# Side-chain swaps in a nanobody against a Streptomyces DUF2283 protein

The starting design is a 120-residue nanobody (VHH) directed at a DUF2283 domain-containing protein from Streptomyces.

Target sequence: MSPLRYELVFSDDTGTTEDVVVVERTPLTGSGGHPVYADPTGIIRAEISDRDEVRILATGAHQEVSRQVRARALPDPEPEDPSSAAA

Starting design: EVQLLESGGGEVQPGGSLRLSCAASGFTFSDYAMSWYRQAPGKQREWVSVIFPRGLTLYAESVKGRFTISRDNAKNTLYLQMSSLRAEDTAVYYCARSGRFQTLFPSDSWGQGTLVTVKP

The predicted pose of the binder on its target:
Amino acid sequence: MSPLRYELVFSDDTGTTEDVVVVERTPLTGSGGHPVYADPTGIIRAEISDRDEVRILATGAHQEVSRQVRARALPDPEPEDPSSAAA
Amino acid sequence: EVQLLESGGGEVQPGGSLRLSCAASGFTFSDYAMSWYRQAPGKQREWVSVIFPRGLTLYAESVKGRFTISRDNAKNTLYLQMSSLRAEDTAVYYCARSGRFQTLFPSDSWGQGTLVTVKP
């Protein structure tokens, strides 16, 4: 089962500066056969393997600065089904 | 009161350069991912670039290699350096908040815009 969400962690060479972006699983599959994840705006899109290996997709936005990226699976969120949230 | 005020637009010849600025107030600027968007007459607003709090930058393919986004957190100011301008870059350019902390979201605050015109 692929995680619903990942953190993508973009760090510099020293590991002292990180930008982190949460991405969510989409129904799409990348050319490598793994699920495509995206942020809510669609600016960041990535294919993430079942070994948490990340490939930033060339469609849309690209990272220009040489930064390492890794994916870190997030636990499944609490249910947000409207029927379960009803009082 | 979030306020975003763009400046630096104007008329320029093809191949020219402009630097846009966006003065921000009313929020903790350094916590937010900030974006530039643009809207040409009769077209939908399109994303141009984003810069994250710690300096990650991303660009739309149409501007990659020609535009540079930057920020000065001490001055609460976002910048867009535009080079090699083309007629299709003619648009109103908008500064926008695009995310907070780890989360990008559809922009919730916009500036008034600054017009860039690239004359033939």

All structures and effects on binding here are a model's best guesses, not measurements. Numbering runs sequentially along each chain and follows no antibody scheme.

In the binder's CDR2, F52, R54, G55 and L56 gather around target D19, on a strand, while L58 rests against target I44, A61 and Q63. In CDR3, Q102 makes a backbone hydrogen bond with target V22, and L104 meets target V21 and D39. From the framework, W47 touches target I43 and A61, and E61 and K64 reach target H62. This design is the baseline until a variant outranks it.

## L56I

What effect does L56I have on affinity for the target?

Prediction: No discernible effect. Isoleucine keeps leucine's contacts with target F10, D19 and R67 and the backbone hydrogen bond to D19, trading Q63 for S11. Small gains and losses nearby appear to cancel.

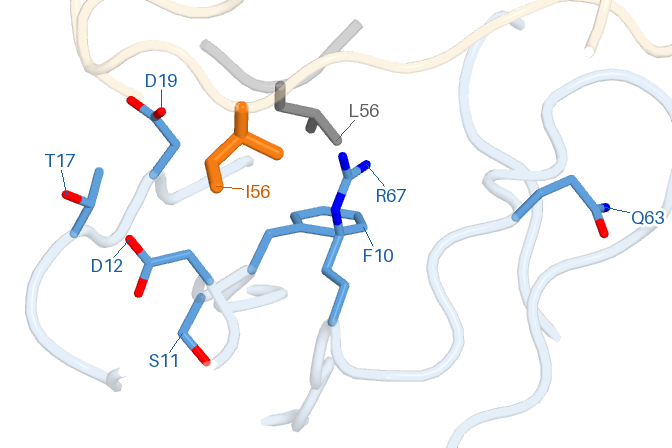
L56I, with the old side chain gray, the new one orange and target residues, including F10, D19 and R67, blue. Each close-up shows one of several predicted models, with close polar atoms joined by dashes; a bond that most other predictions lack is treated as absent in the text.

## F101R

What does F101R do to binding?

Prediction: Nothing notable. Both side chains only graze target V20, which may be why this CDR3 position tolerates such different chemistry.

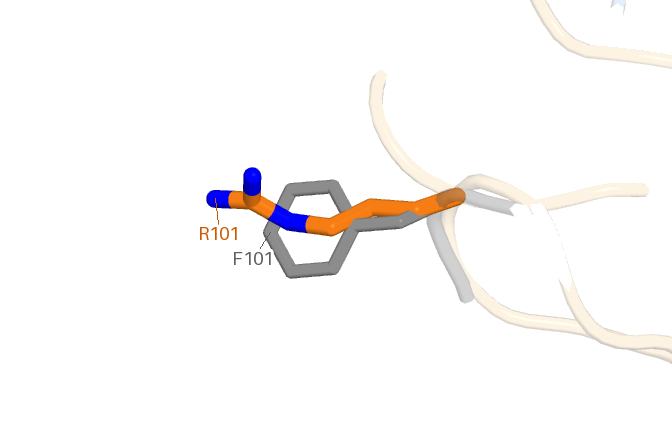
F101R, with no target residue near enough to draw.

## L58I

Which direction does affinity move with L58I?

Prediction: It stays about where it is. Isoleucine gives up target A61 and Q63 but still presses against I44, suggesting that this hydrophobic contact is the more important one.

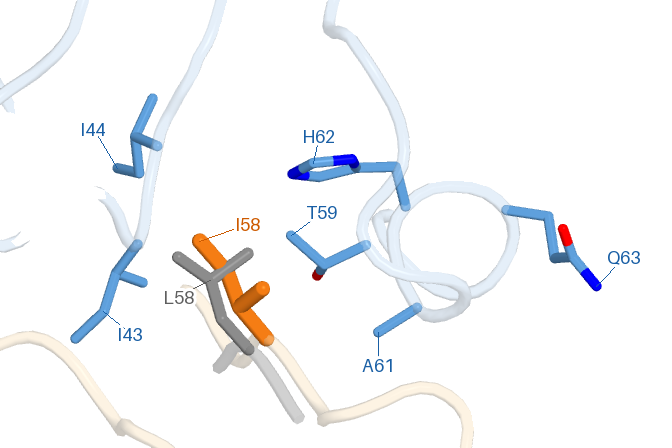
L58I beside target I44, A61 and Q63.

## G55Q

How does binding shift, if at all, with G55Q?

Prediction: It hardly shifts. Glycine's backbone hydrogen bond to target D19 is lost, and glutamine merely brushes D19 and R67. That one bond seems dispensable.

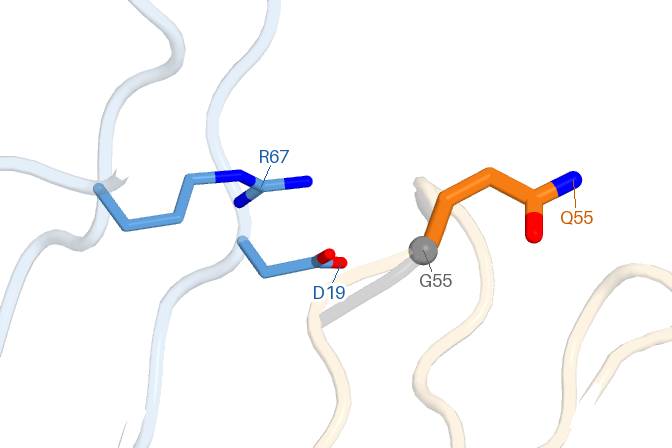
G55Q with target D19 and R67.

## L58Y

Would L58Y hurt the binder's grip on the target?

Prediction: No, binding should hold steady. Tyrosine retains target I44 and Q63 and exchanges A61 for H62. The larger ring fits without a clear advantage, so the baseline keeps leucine.

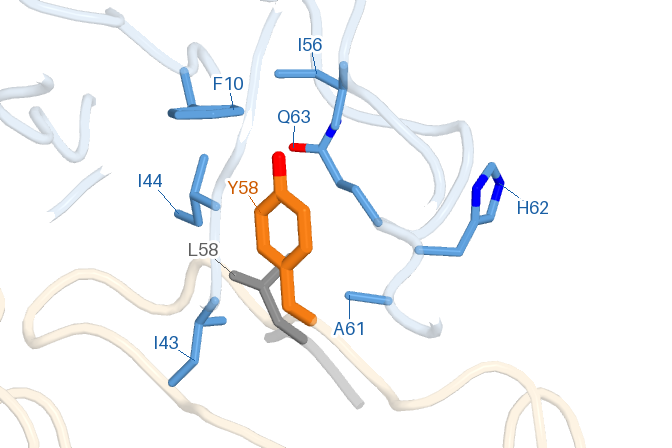
L58Y among target I44, H62 and Q63.

## F52A

How does F52A affect affinity?

Prediction: Affinity decreases. The phenylalanine ring lies against target D19 and V21, and with alanine the binder cannot be placed reliably. A methyl group is probably too small to cover that part of the strand.

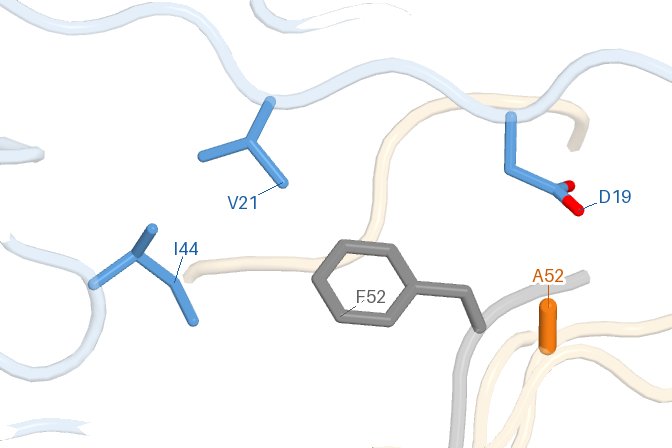
F52A with target D19, V21 and I44.

## L104H

What does L104H do to binding?

Prediction: Binding holds steady. Histidine stays on target V21 and touches P40 in place of D39. Binder Q102 loses its backbone bond with target V22, at no evident net cost.

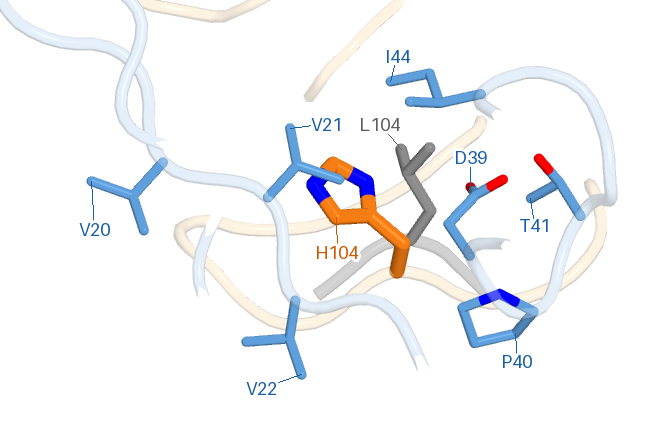
L104H near target V21, D39 and P40.

## R54E

Which way does affinity move with R54E?

Prediction: Sharply downward. Arginine lies along target E18 and D19, with a backbone hydrogen bond to D19, whereas the glutamate variant has no dependable modelled placement. Repulsion from those two acidic residues is the likely cause.

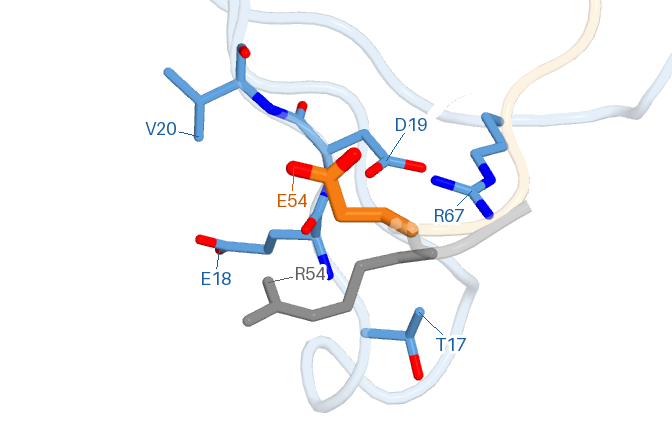
R54E laid onto the earlier design's pose, beside target E18, D19 and R67.

## Q102G

Can you tell how binding shifts with Q102G?

Prediction: It shifts upward. Glycine sheds glutamine's contact with target V20 but keeps the backbone bond with V22, while binder L104 leaves target V21. Lost contacts do not explain a gain; perhaps glycine lets the loop meet the strand with less strain. Q102G joins the baseline.

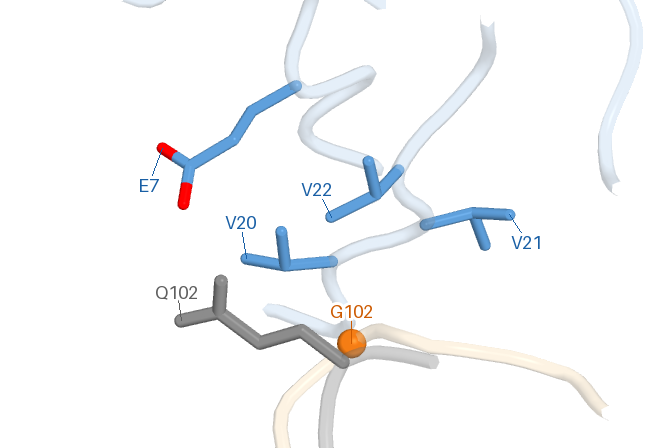
Q102G alongside target V20, V21 and V22.

## L58T

Would L58T loosen the binder's grip?

Prediction: Yes, it would weaken binding. Leucine in this baseline sits against target I44 and Q63, while threonine scarcely reaches I43 and I44. It is presumably too short and polar for this hydrophobic patch.

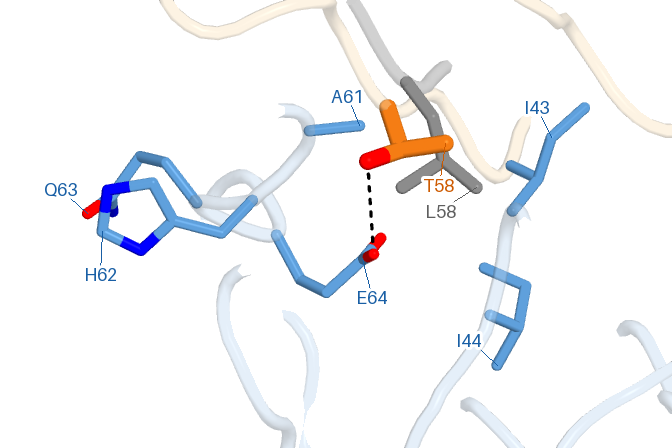
L58T with target I43, I44 and Q63.

## Y59N

What is the effect of Y59N on affinity?

Prediction: None to speak of. Tyrosine and asparagine both pair with target H62 through a backbone-to-backbone hydrogen bond, which apparently has no need of the ring.

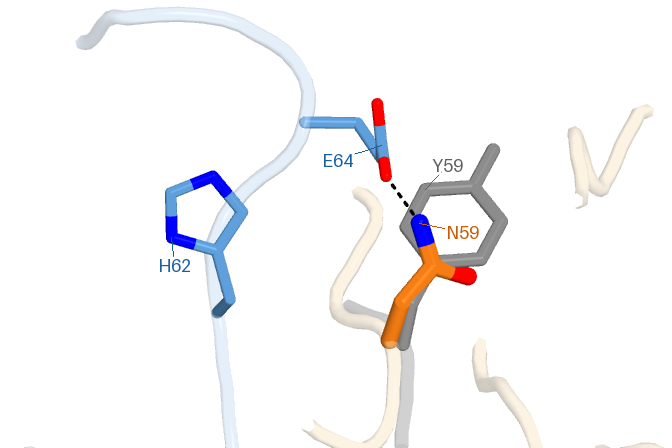
Y59N next to target H62 and E64.

## R54M

What does R54M do to binding?

Prediction: Little changes. Methionine keeps arginine's contact with target E18 and the backbone bonds to D19 and R67, and adds packing against T17 and D19. A long, flexible, neutral chain seems to serve as well as a positive one. The baseline retains arginine.

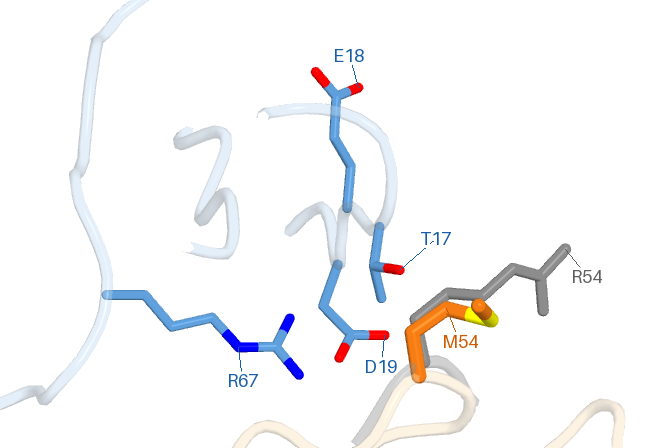
R54M with target T17, E18, D19 and R67.

## F52G

In which direction does F52G move affinity?

Prediction: Far downward. The ring that covers target D19 and V21 is gone, and no trustworthy arrangement of the complex emerges. As with alanine, lost packing is the probable reason, and extra backbone flexibility may add to it.

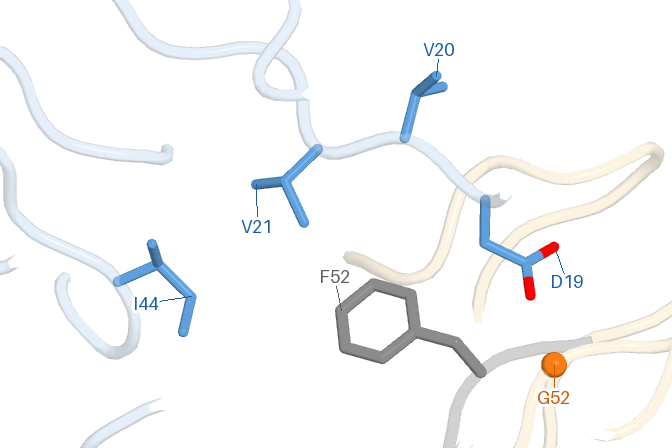
F52G with target D19, V20, V21 and I44.

## L58Y alongside G102

How does binding shift, if at all, with L58Y now that the baseline carries G102?

Prediction: It shifts upward. Where leucine touches target I44 and Q63, tyrosine also reaches I43, A61 and H62 and hydrogen-bonds to Q63. Binder E61 gains a backbone bond with target G60. Since the same swap is neutral in the starting design, G102 may let the binder settle in a way that suits the ring. L58Y is carried forward.

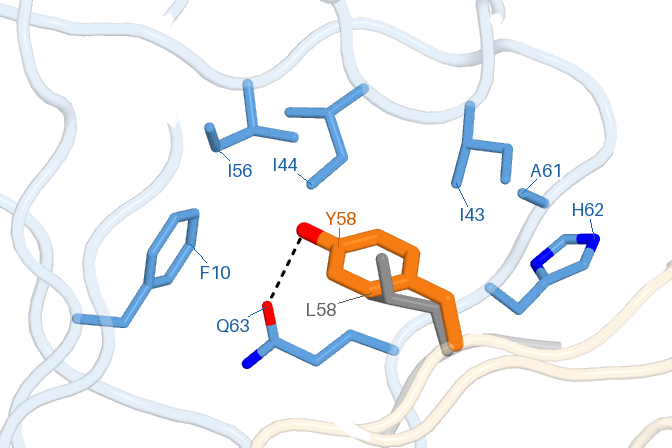
L58Y among target I43, I44, A61, H62 and Q63.

## G102L

Would G102L hurt the binder's grip?

Prediction: Yes, it would weaken binding greatly. Leucine keeps the backbone bond with target V22 and adds contact with V20, while binder R54 loses target E18. These changes hardly account for so large a drop, but glycine outranks both glutamine and leucine, hinting that bulk here strains the loop.

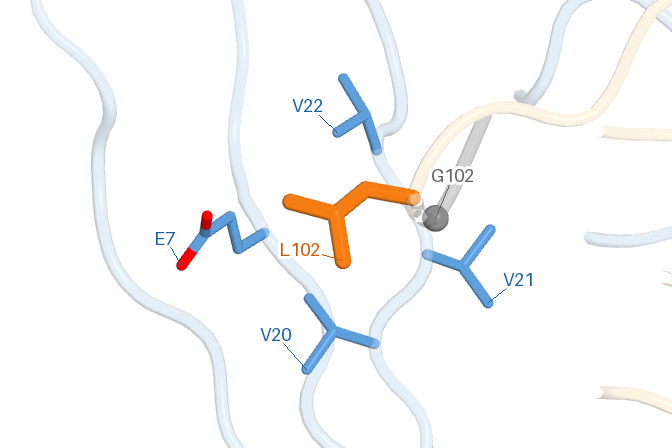
G102L alongside target V20, V21 and V22.

## R54L

How does R54L affect affinity?

Prediction: Affinity decreases. Arginine lies against target T17 and E18; leucine touches T17 and D19, preserving the backbone bonds but missing E18. Because methionine is tolerated in an earlier baseline, leucine's shorter, branched shape is a likelier cause than its lack of charge.

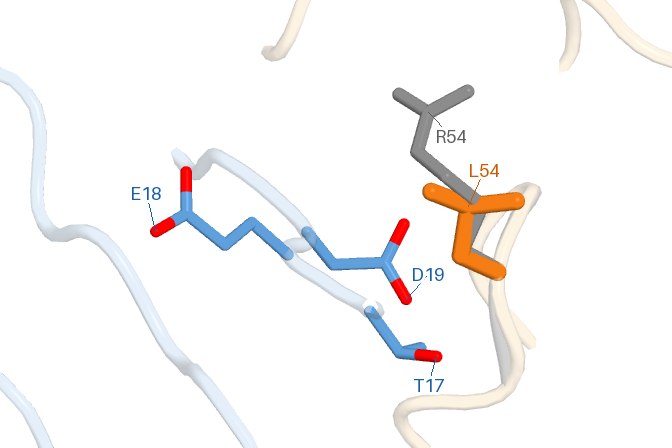
R54L with target T17, E18 and D19.

## S107P

What does S107P do to binding?

Prediction: It strengthens binding. Neither serine nor proline makes lasting contact with the target. Elsewhere, binder L104 picks up target I43, and binder T57 loses a backbone bond with target E64. Proline restricts the backbone, so it may act indirectly by holding CDR3 in a useful shape. S107P enters the baseline.

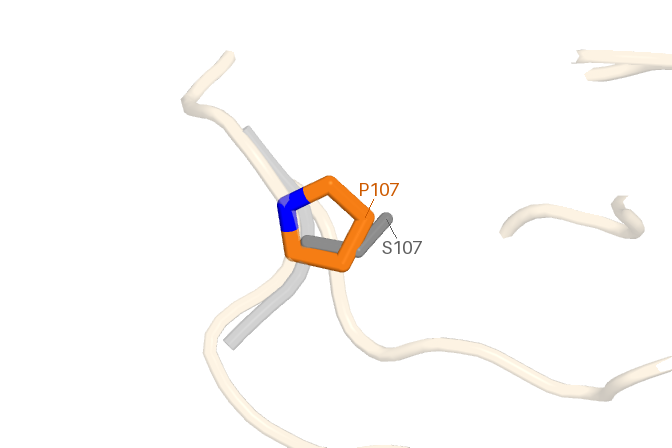
S107P, with no target residue close enough to show.

## Y58L

Which way does affinity move with Y58L?

Prediction: Steeply downward. Tyrosine now spans target I44 and H62, but leucine reaches only I44. Binder F52 also loses target I44, and binder L104 loses target I43, suggesting that tyrosine helps seat both loops.

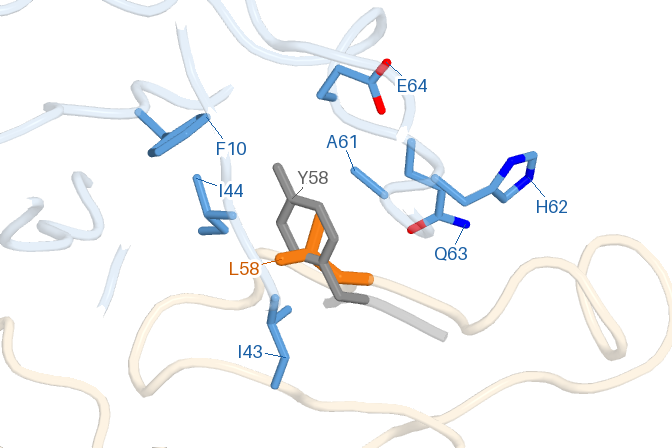
Y58L beside target I43, I44 and H62.

## F52N

Can you tell how binding shifts with F52N?

Prediction: It shifts far downward. Phenylalanine in this baseline covers target D19, V21 and I44, and with asparagine the binder's placement becomes uncertain. A small polar amide is presumably a poor partner for valine and isoleucine.

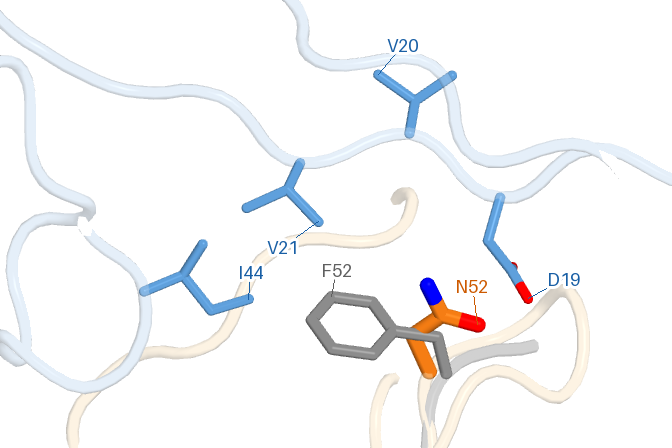
F52N laid onto the earlier design's pose, with target D19, V21 and I44.

## The resulting design and what the target wants

The best design carries Q102G, L58Y and S107P. It ranks far above the start, and its interface is predicted with confidence.

Final design: EVQLLESGGGEVQPGGSLRLSCAASGFTFSDYAMSWYRQAPGKQREWVSVIFPRGLTYYAESVKGRFTISRDNAKNTLYLQMSSLRAEDTAVYYCARSGRFGTLFPPDSWGQGTLVTVKP

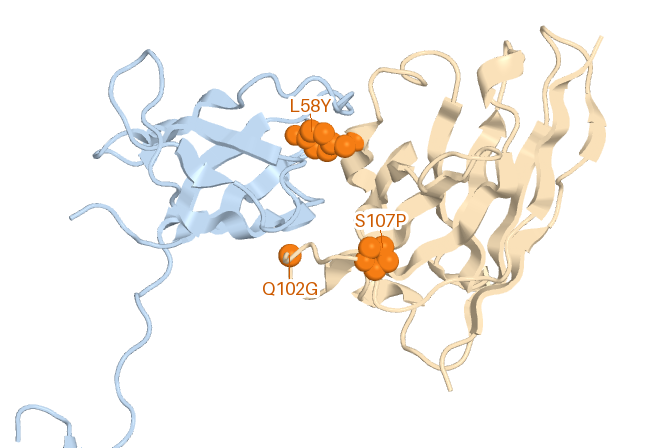
The whole final complex, with the target pale blue, the binder pale orange and the side chains changed by L58Y, Q102G and S107P as orange spheres.

The predictions favor two aromatic anchors in the binder's CDR2. F52 covers target D19, V21 and I44, and alanine, glycine and asparagine all fall short there. Y58 bridges target I44 and H62, though its advantage over leucine appears only in designs carrying G102. At binder position 54, they favor a long, flexible side chain, arginine or methionine, lying along target E18.

In CDR3, they favor glycine at 102, bonding through its backbone with target V22, and proline at 107, which makes no lasting target contact. Binder positions 55, 56, 59, 101 and 104 each tolerate the one swap tried. The choices predicted to cost binding are a small residue at 52, glutamate or leucine at 54, threonine or a return to leucine at 58, and bulk at 102.